The starting design is a nanobody modelled against a largely helical patch of its target, DNA-deoxyinosine glycosylase.

Target sequence: MPSVRSLPPVVDDGTRALVLGSMPGRRSLEEGRYYANPQNQFWKIVHHLYGREPAPSYRERLEFILERGIGLWDVLQECSRVGSLDSSIKGAIPNDLGAFLIRYPRVRWVFFNGAKARSAFDVRSVDPVRRSSLAFTLLPSTSSANAHMRLDEKILRWQEVRRCLDAGGTDDI

Starting nanobody: QVQLQESGGGLVQAGGSLRLSCAASGSIVSKYLSTWYRQAPGKQREWVATMSPRGNIAYASSVEGRFTLSRDNAKNTVYLQMNSLKPEDTAVYYCNLLNDDNNYWGQGTQVTVSS

Residues are numbered sequentially along each chain, not by an antibody scheme. The nanobody's CDR2 lies against the target's Asp152, Glu153 and Leu156, while CDR3 reaches Lys44 and His48. The framework takes part too, with binder Tyr37 by target Gly51 and binder Trp47 against Gln159, Arg162 and Arg163. Every structure and outcome here is a computer prediction rather than a laboratory measurement.

Each trial alters the template, meaning the best design so far, and is compared with it. Swaps always name binder residues.

## Trial 1

Leu33 in CDR1 rests against the target's Asp152 and Ile155, while Asn99 in CDR3 has no steady contact. What do Leu33Phe and Asn99Arg do together?

The pair scores below the template, and the model cannot place the variant reliably. The larger ring may crowd the site, but either swap could be responsible.

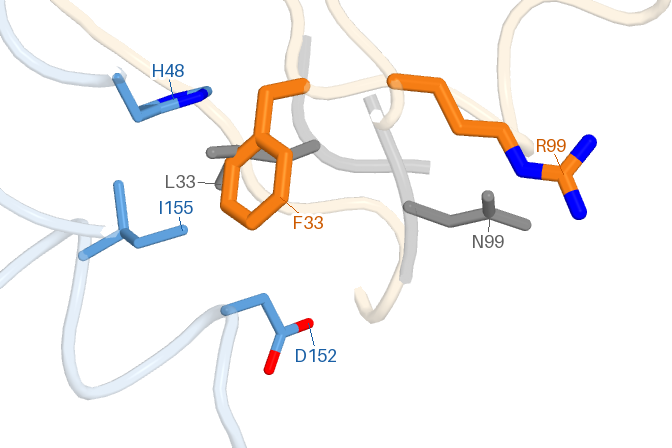
Leu33Phe and Asn99Arg with target His48, Asp152 and Ile155; close-ups show old side chains in gray, new ones in orange and target residues in blue. Dashes in these pictures mark polar contacts in a single prediction; the description keeps to bonds found in a majority of the models.

## Trial 2

Ser52 in CDR2 hydrogen-bonds to target Glu153, and Leu98 in CDR3 leans on His48. How does a design with Ser52Ala and Leu98Ile fare?

It is far more likely to bind, by the model, and becomes the template. Ala52 grazes Asp152 and Leu156, and Ile98 stays against His48. Binder Arg54 gains a salt bridge to Glu153, and binder Trp105 a hydrogen bond to the Gly51 backbone. A closer overall fit may explain the gain, though neither swap is isolated.

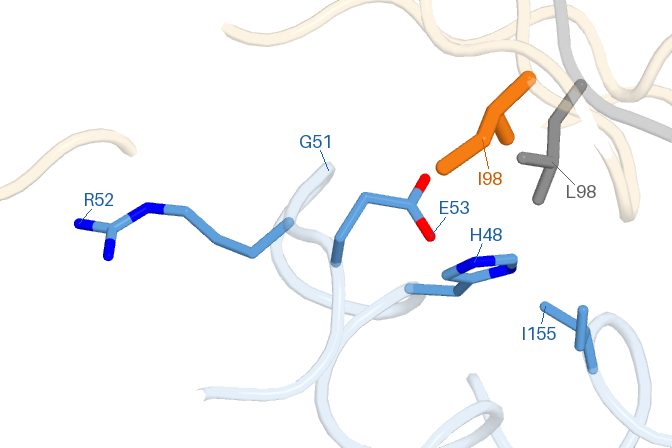
Leu98Ile with target His48, Gly51 and Ile155.

## Trial 3

Ile57 in CDR2 only brushes target Leu156, as Asn96 in CDR3 does Gly51. What follows from Ile57Tyr with Asn96Gly?

The calculation strongly disfavors them and finds no dependable binding position. Such light contacts do not explain the drop; these residues may instead support the nanobody's own shape.

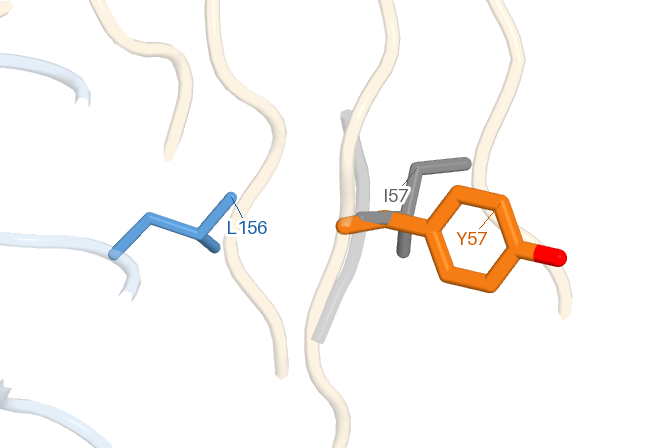
Ile57Tyr with target Leu156.

## Trial 4

Arg54 in CDR2 pairs with target Glu153 but also presses against the like-charged Arg150. Asp100 in CDR3 forms a salt bridge with Lys44. Where do Arg54Leu and Asp100Glu lead?

They are expected to reduce affinity sharply. Leu54 touches Arg150, Glu100 touches Leu151, and binder Tyr59 loses its backbone hydrogen bond to Arg163. Both salt bridges are gone, which probably outweighs any relief from charge repulsion.

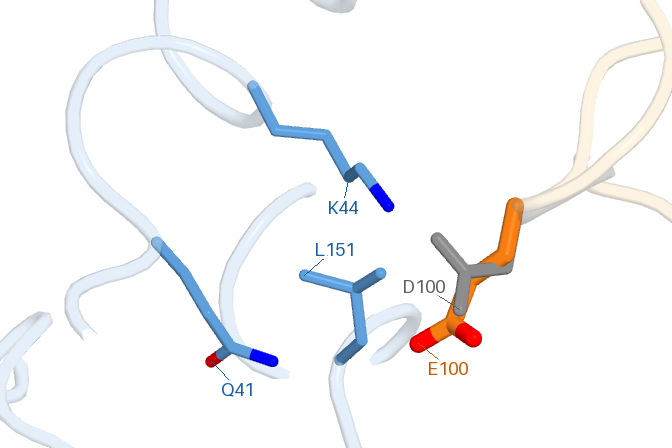
Asp100Glu with target Gln41, Lys44 and Leu151.

## Trial 5

Asn56 in CDR2 lies against target Leu156, and Asn96 sits lightly by Gly51. What is the effect of Asn56Tyr plus Asn96Tyr?

This variant scores far below the template, with its placement uncertain. Two new rings may be hard to fit, although the cost cannot be divided between them.

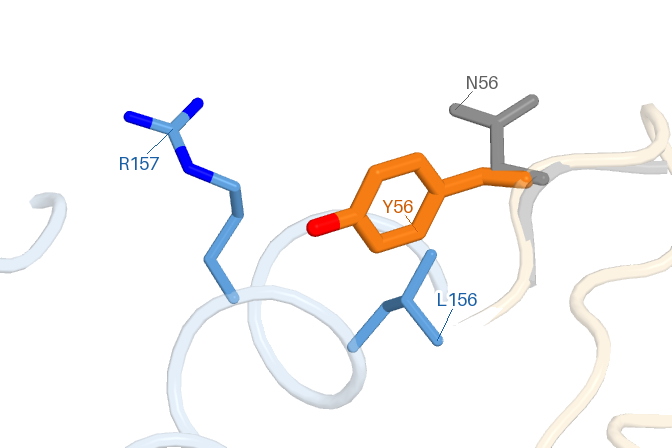
Asn56Tyr with target Leu156 and Arg157, the designs superimposed.

## Trial 6

Arg54 still sits between the target's positive Arg150 and negative Glu153. What happens with Arg54Ser alone?

The calculation favors it, and it joins the template. Ser54 hydrogen-bonds to Glu153, while binder Asn56 leaves Leu156. A small, neutral hydroxyl seems to suit this spot because it engages the acid without repelling Arg150.

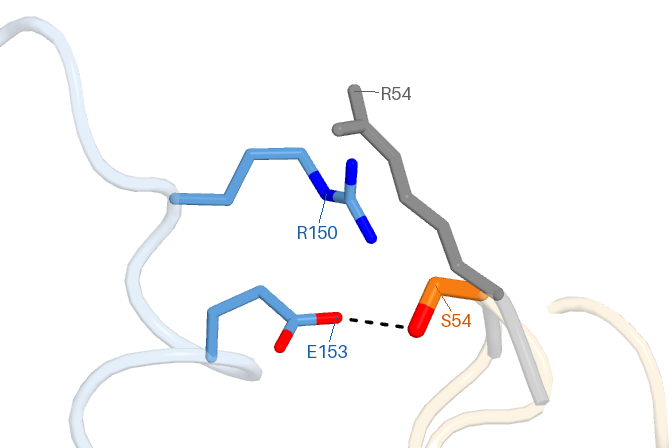
Arg54Ser with target Arg150 and Glu153.

## Trial 7

Asn56 now hydrogen-bonds to target Glu153, and Asp100 pairs with Lys44. How do Asn56Glu and Asp100Pro compare?

By the model, binding is much less likely, and no trustworthy arrangement emerges. Glutamate may repel Glu153, while proline cannot form the salt bridge and restricts the loop's backbone. Either could matter.

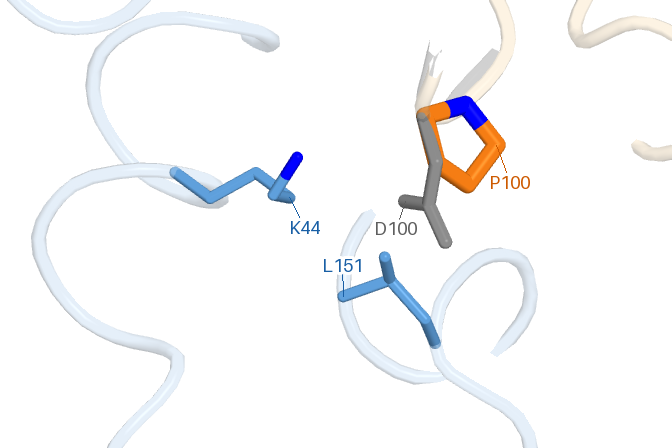
Asp100Pro with target Lys44 and Leu151, the designs superimposed.

## Trial 8

Asn56 has its bond to target Glu153, and Tyr59 in CDR2 just reaches Arg163. What comes of Asn56Glu with Tyr59Val?

A large reduction in affinity is expected. The nanobody shifts, with Glu56 touching Leu156 and pairing with Arg157, and Val59 still skimming Arg163. Binder Tyr37 rearranges its hydrogen bonds, and binder Thr50 leaves Leu156. The new salt bridge apparently cannot make up for the disturbed fit.

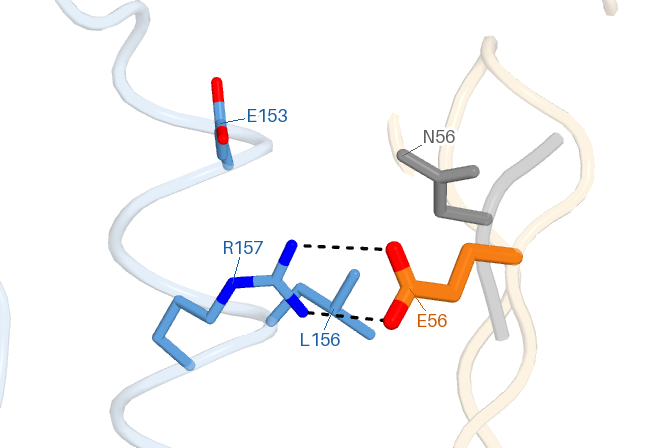
Asn56Glu with target Glu153, Leu156 and Arg157.

## Trial 9

While Asn56 bonds to target Glu153, Asn103 in CDR3 hydrogen-bonds to the Gly51 backbone. How does the model judge Asn56Leu and Asn103Glu?

They are heavily disfavored, and the complex is poorly defined. Neither new side chain normally donates a hydrogen bond, so both links may be lost.

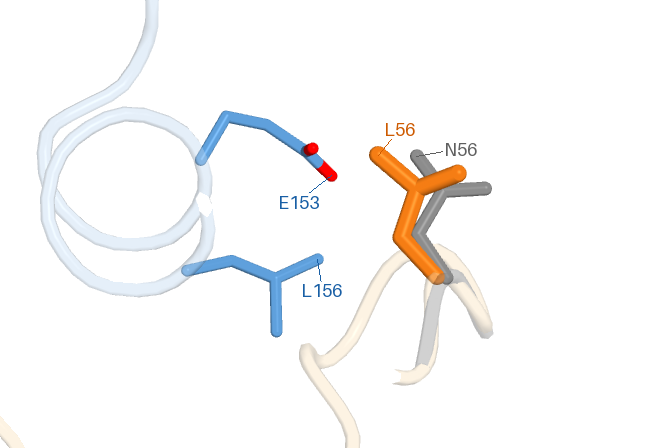
Asn56Leu with target Glu153 and Leu156, the designs superimposed.

## Trial 10

Pro53 in CDR2 rests on target Asp152, and Ile98 on His48 and Gly51. What do Pro53Thr and Ile98Phe bring?

They are expected to enhance affinity, and both enter the template. Thr53 hydrogen-bonds to Arg150 and Asp152, and its backbone also bonds to Asp152, using an amide hydrogen that proline lacks. Phe98 spreads across Lys44, His48 and Ile155. Binder Ala52 settles against Asp152, though binder Asn103 loses its Gly51 bond. The new hydrogen bonds and the ring's wider coverage may both contribute.

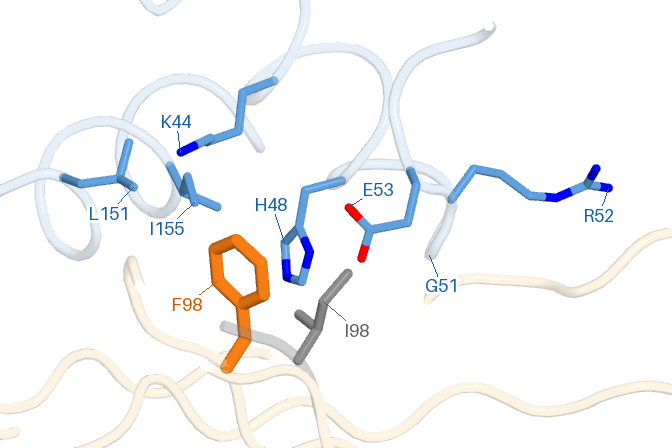
Ile98Phe with target Lys44, His48 and Ile155.

## Trial 11

Thr53 bonds to target Arg150 and Asp152, and Ala58 in CDR2 sits against Leu156. What results from Thr53Lys with Ala58Phe?

The design falls far below the template in the calculation, with no convincing docked position. Lysine may be repelled by Arg150, or phenylalanine may need more room than alanine's site offers.

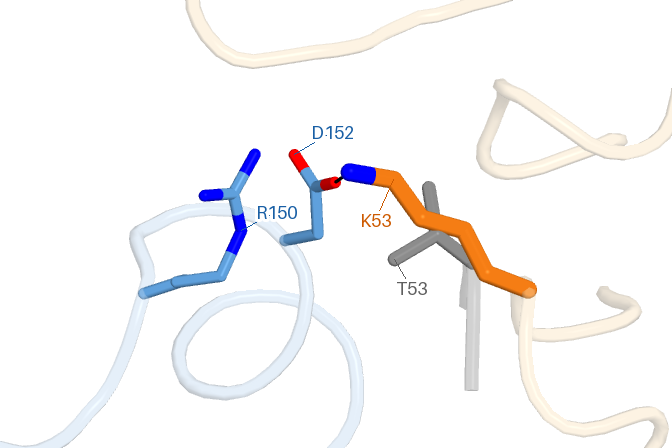
Thr53Lys with target Arg150 and Asp152.

## Trial 12

Thr53 engages target Arg150 through its side chain, and Asp152 through both side chain and backbone. What does Thr53Gln do alone?

Predicted affinity is about unchanged, and threonine stays. Gln53 still lies against Asp152 and keeps the backbone bond, but the side-chain bonds disappear, as does binder Asn56's bond to Glu153. This suggests that the lost bonds are dispensable.

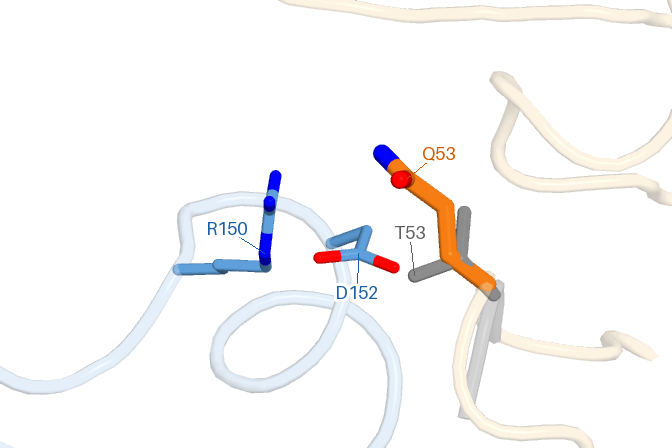
Thr53Gln with target Arg150 and Asp152.

## Trial 13

Thr50 in CDR2 hydrogen-bonds to target Gln159 and, like Ala58, touches Leu156. How are Thr50Glu and Ala58Arg received?

The variant is far less likely to bind, by the model. It docks differently, with Glu50 pairing with target Arg131 and Arg58 close to that same positive charge. Long, charged side chains probably fit poorly against the hydrophobic Leu156.

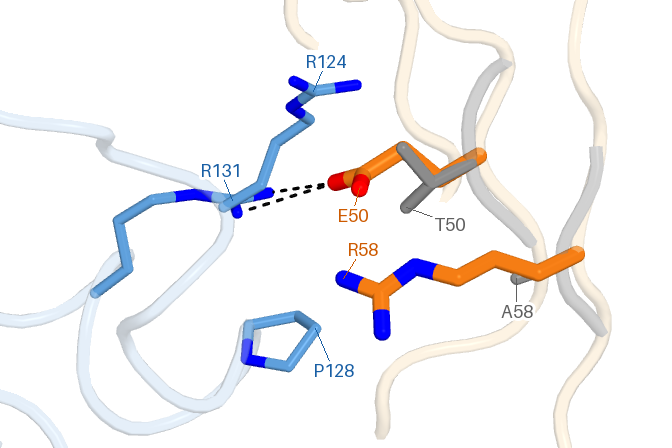
Thr50Glu and Ala58Arg with target Arg124, Pro128 and Arg131, the designs superimposed.

## Trial 14

Asn56 hydrogen-bonds to target Glu153. What is the outcome of Asn56Lys alone?

It scores about level with the template, which keeps asparagine. Lys56 makes only glancing contact with Glu153 and Leu156, and binder Leu33 picks up His48. The hydrogen bond again looks optional, so the earlier losses involving position 56 may reflect the particular replacements or their partner swaps.

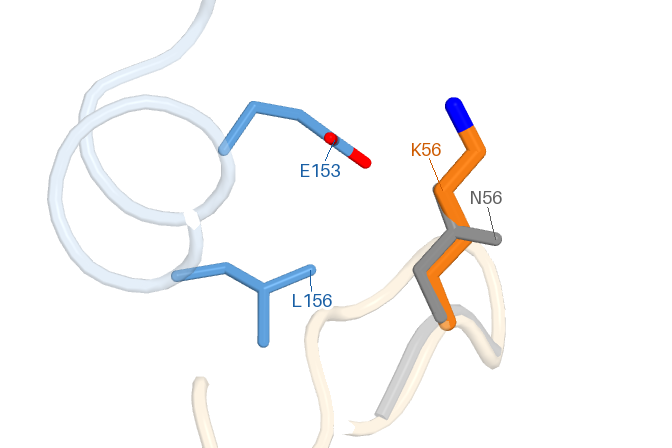
Asn56Lys with target Glu153 and Leu156.

## Trial 15

Thr35 in CDR1 lightly meets target His48, and Ala58 lies on Leu156. What do Thr35Lys and Ala58Leu yield?

The calculation disfavors them by a wide margin. Lys35 hydrogen-bonds to His48 and Gln159, while Leu58 contacts Gln159 and Arg163 instead of Leu156. The added bonds may not repay the cost of enclosing a charge or enlarging position 58.

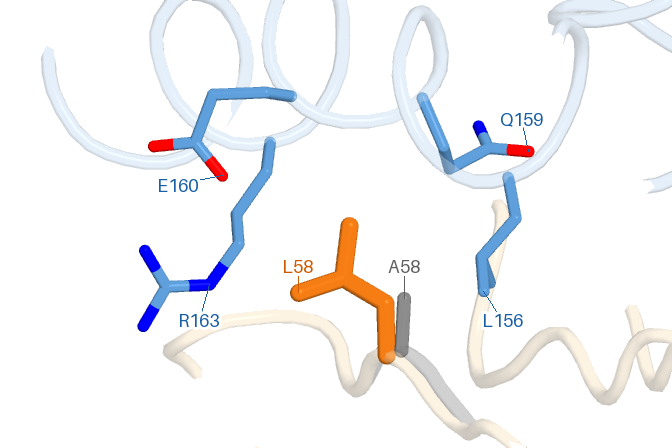
Ala58Leu with target Leu156, Gln159 and Arg163.

## Trial 16

Ser54 hydrogen-bonds to target Glu153. How does Ser54Phe fare alone?

Expected affinity drops steeply, and the model settles on no clear placement. A bulky ring cannot replace the hydroxyl's bond and probably suits these charged surroundings poorly, consistent with the earlier leucine variant.

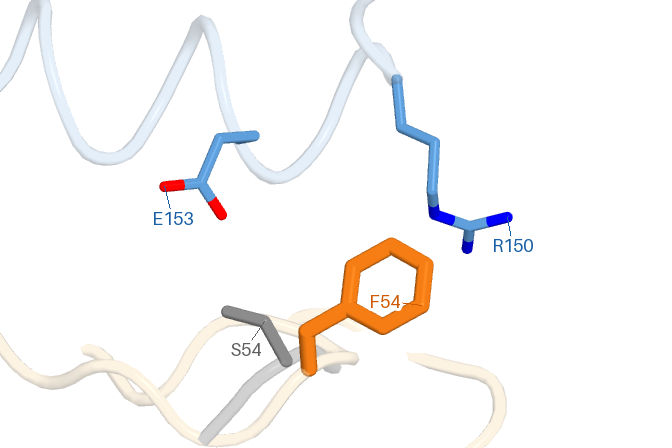
Ser54Phe with target Arg150 and Glu153, the designs superimposed.

## What the target asks of a binder

The best design comes from trial 10. Relative to the start it carries Ser52Ala, Pro53Thr, Arg54Ser and Leu98Phe, scores far higher, and has a confidently predicted interface.

Final nanobody: QVQLQESGGGLVQAGGSLRLSCAASGSIVSKYLSTWYRQAPGKQREWVATMATSGNIAYASSVEGRFTLSRDNAKNTVYLQMNSLKPEDTAVYYCNLFNDDNNYWGQGTQVTVSS

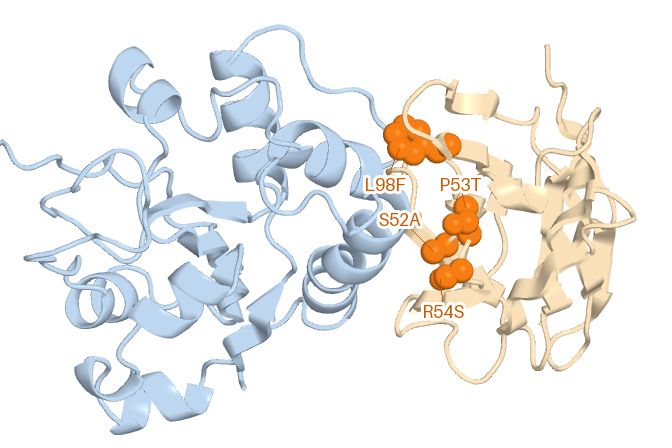
The final complex, with the target pale blue, the binder pale orange and side chains that differ from the start as orange spheres.

The predictions favor compact CDR2 residues along the target's Arg150 to Gln159 stretch. Binder Ala52 and Ala58 sit against Leu156, and Thr50 bonds to Gln159. Position 53 takes threonine or glutamine, each with a backbone bond to Asp152. Position 54 does best with a small polar side chain facing Glu153, while 56 accepts asparagine or lysine.

In CDR3, the favored design has an aromatic ring at 98 covering target Lys44, His48 and Ile155, and aspartate at 100 pairing with Lys44. It also retains binder Leu33 against Ile155, Tyr37 and Trp105 by Gly51, and Arg45, Trp47 and Glu64 along the target's Arg162 and Arg163.

The clearest things to avoid in these predictions are a bulky hydrophobic residue at binder position 54 and, less severely, arginine there beside target Arg150. Enlarging Ala58, making position 56 acidic, and replacing Asn96 or Asp100 also look unfavorable, though each was tried only alongside another swap.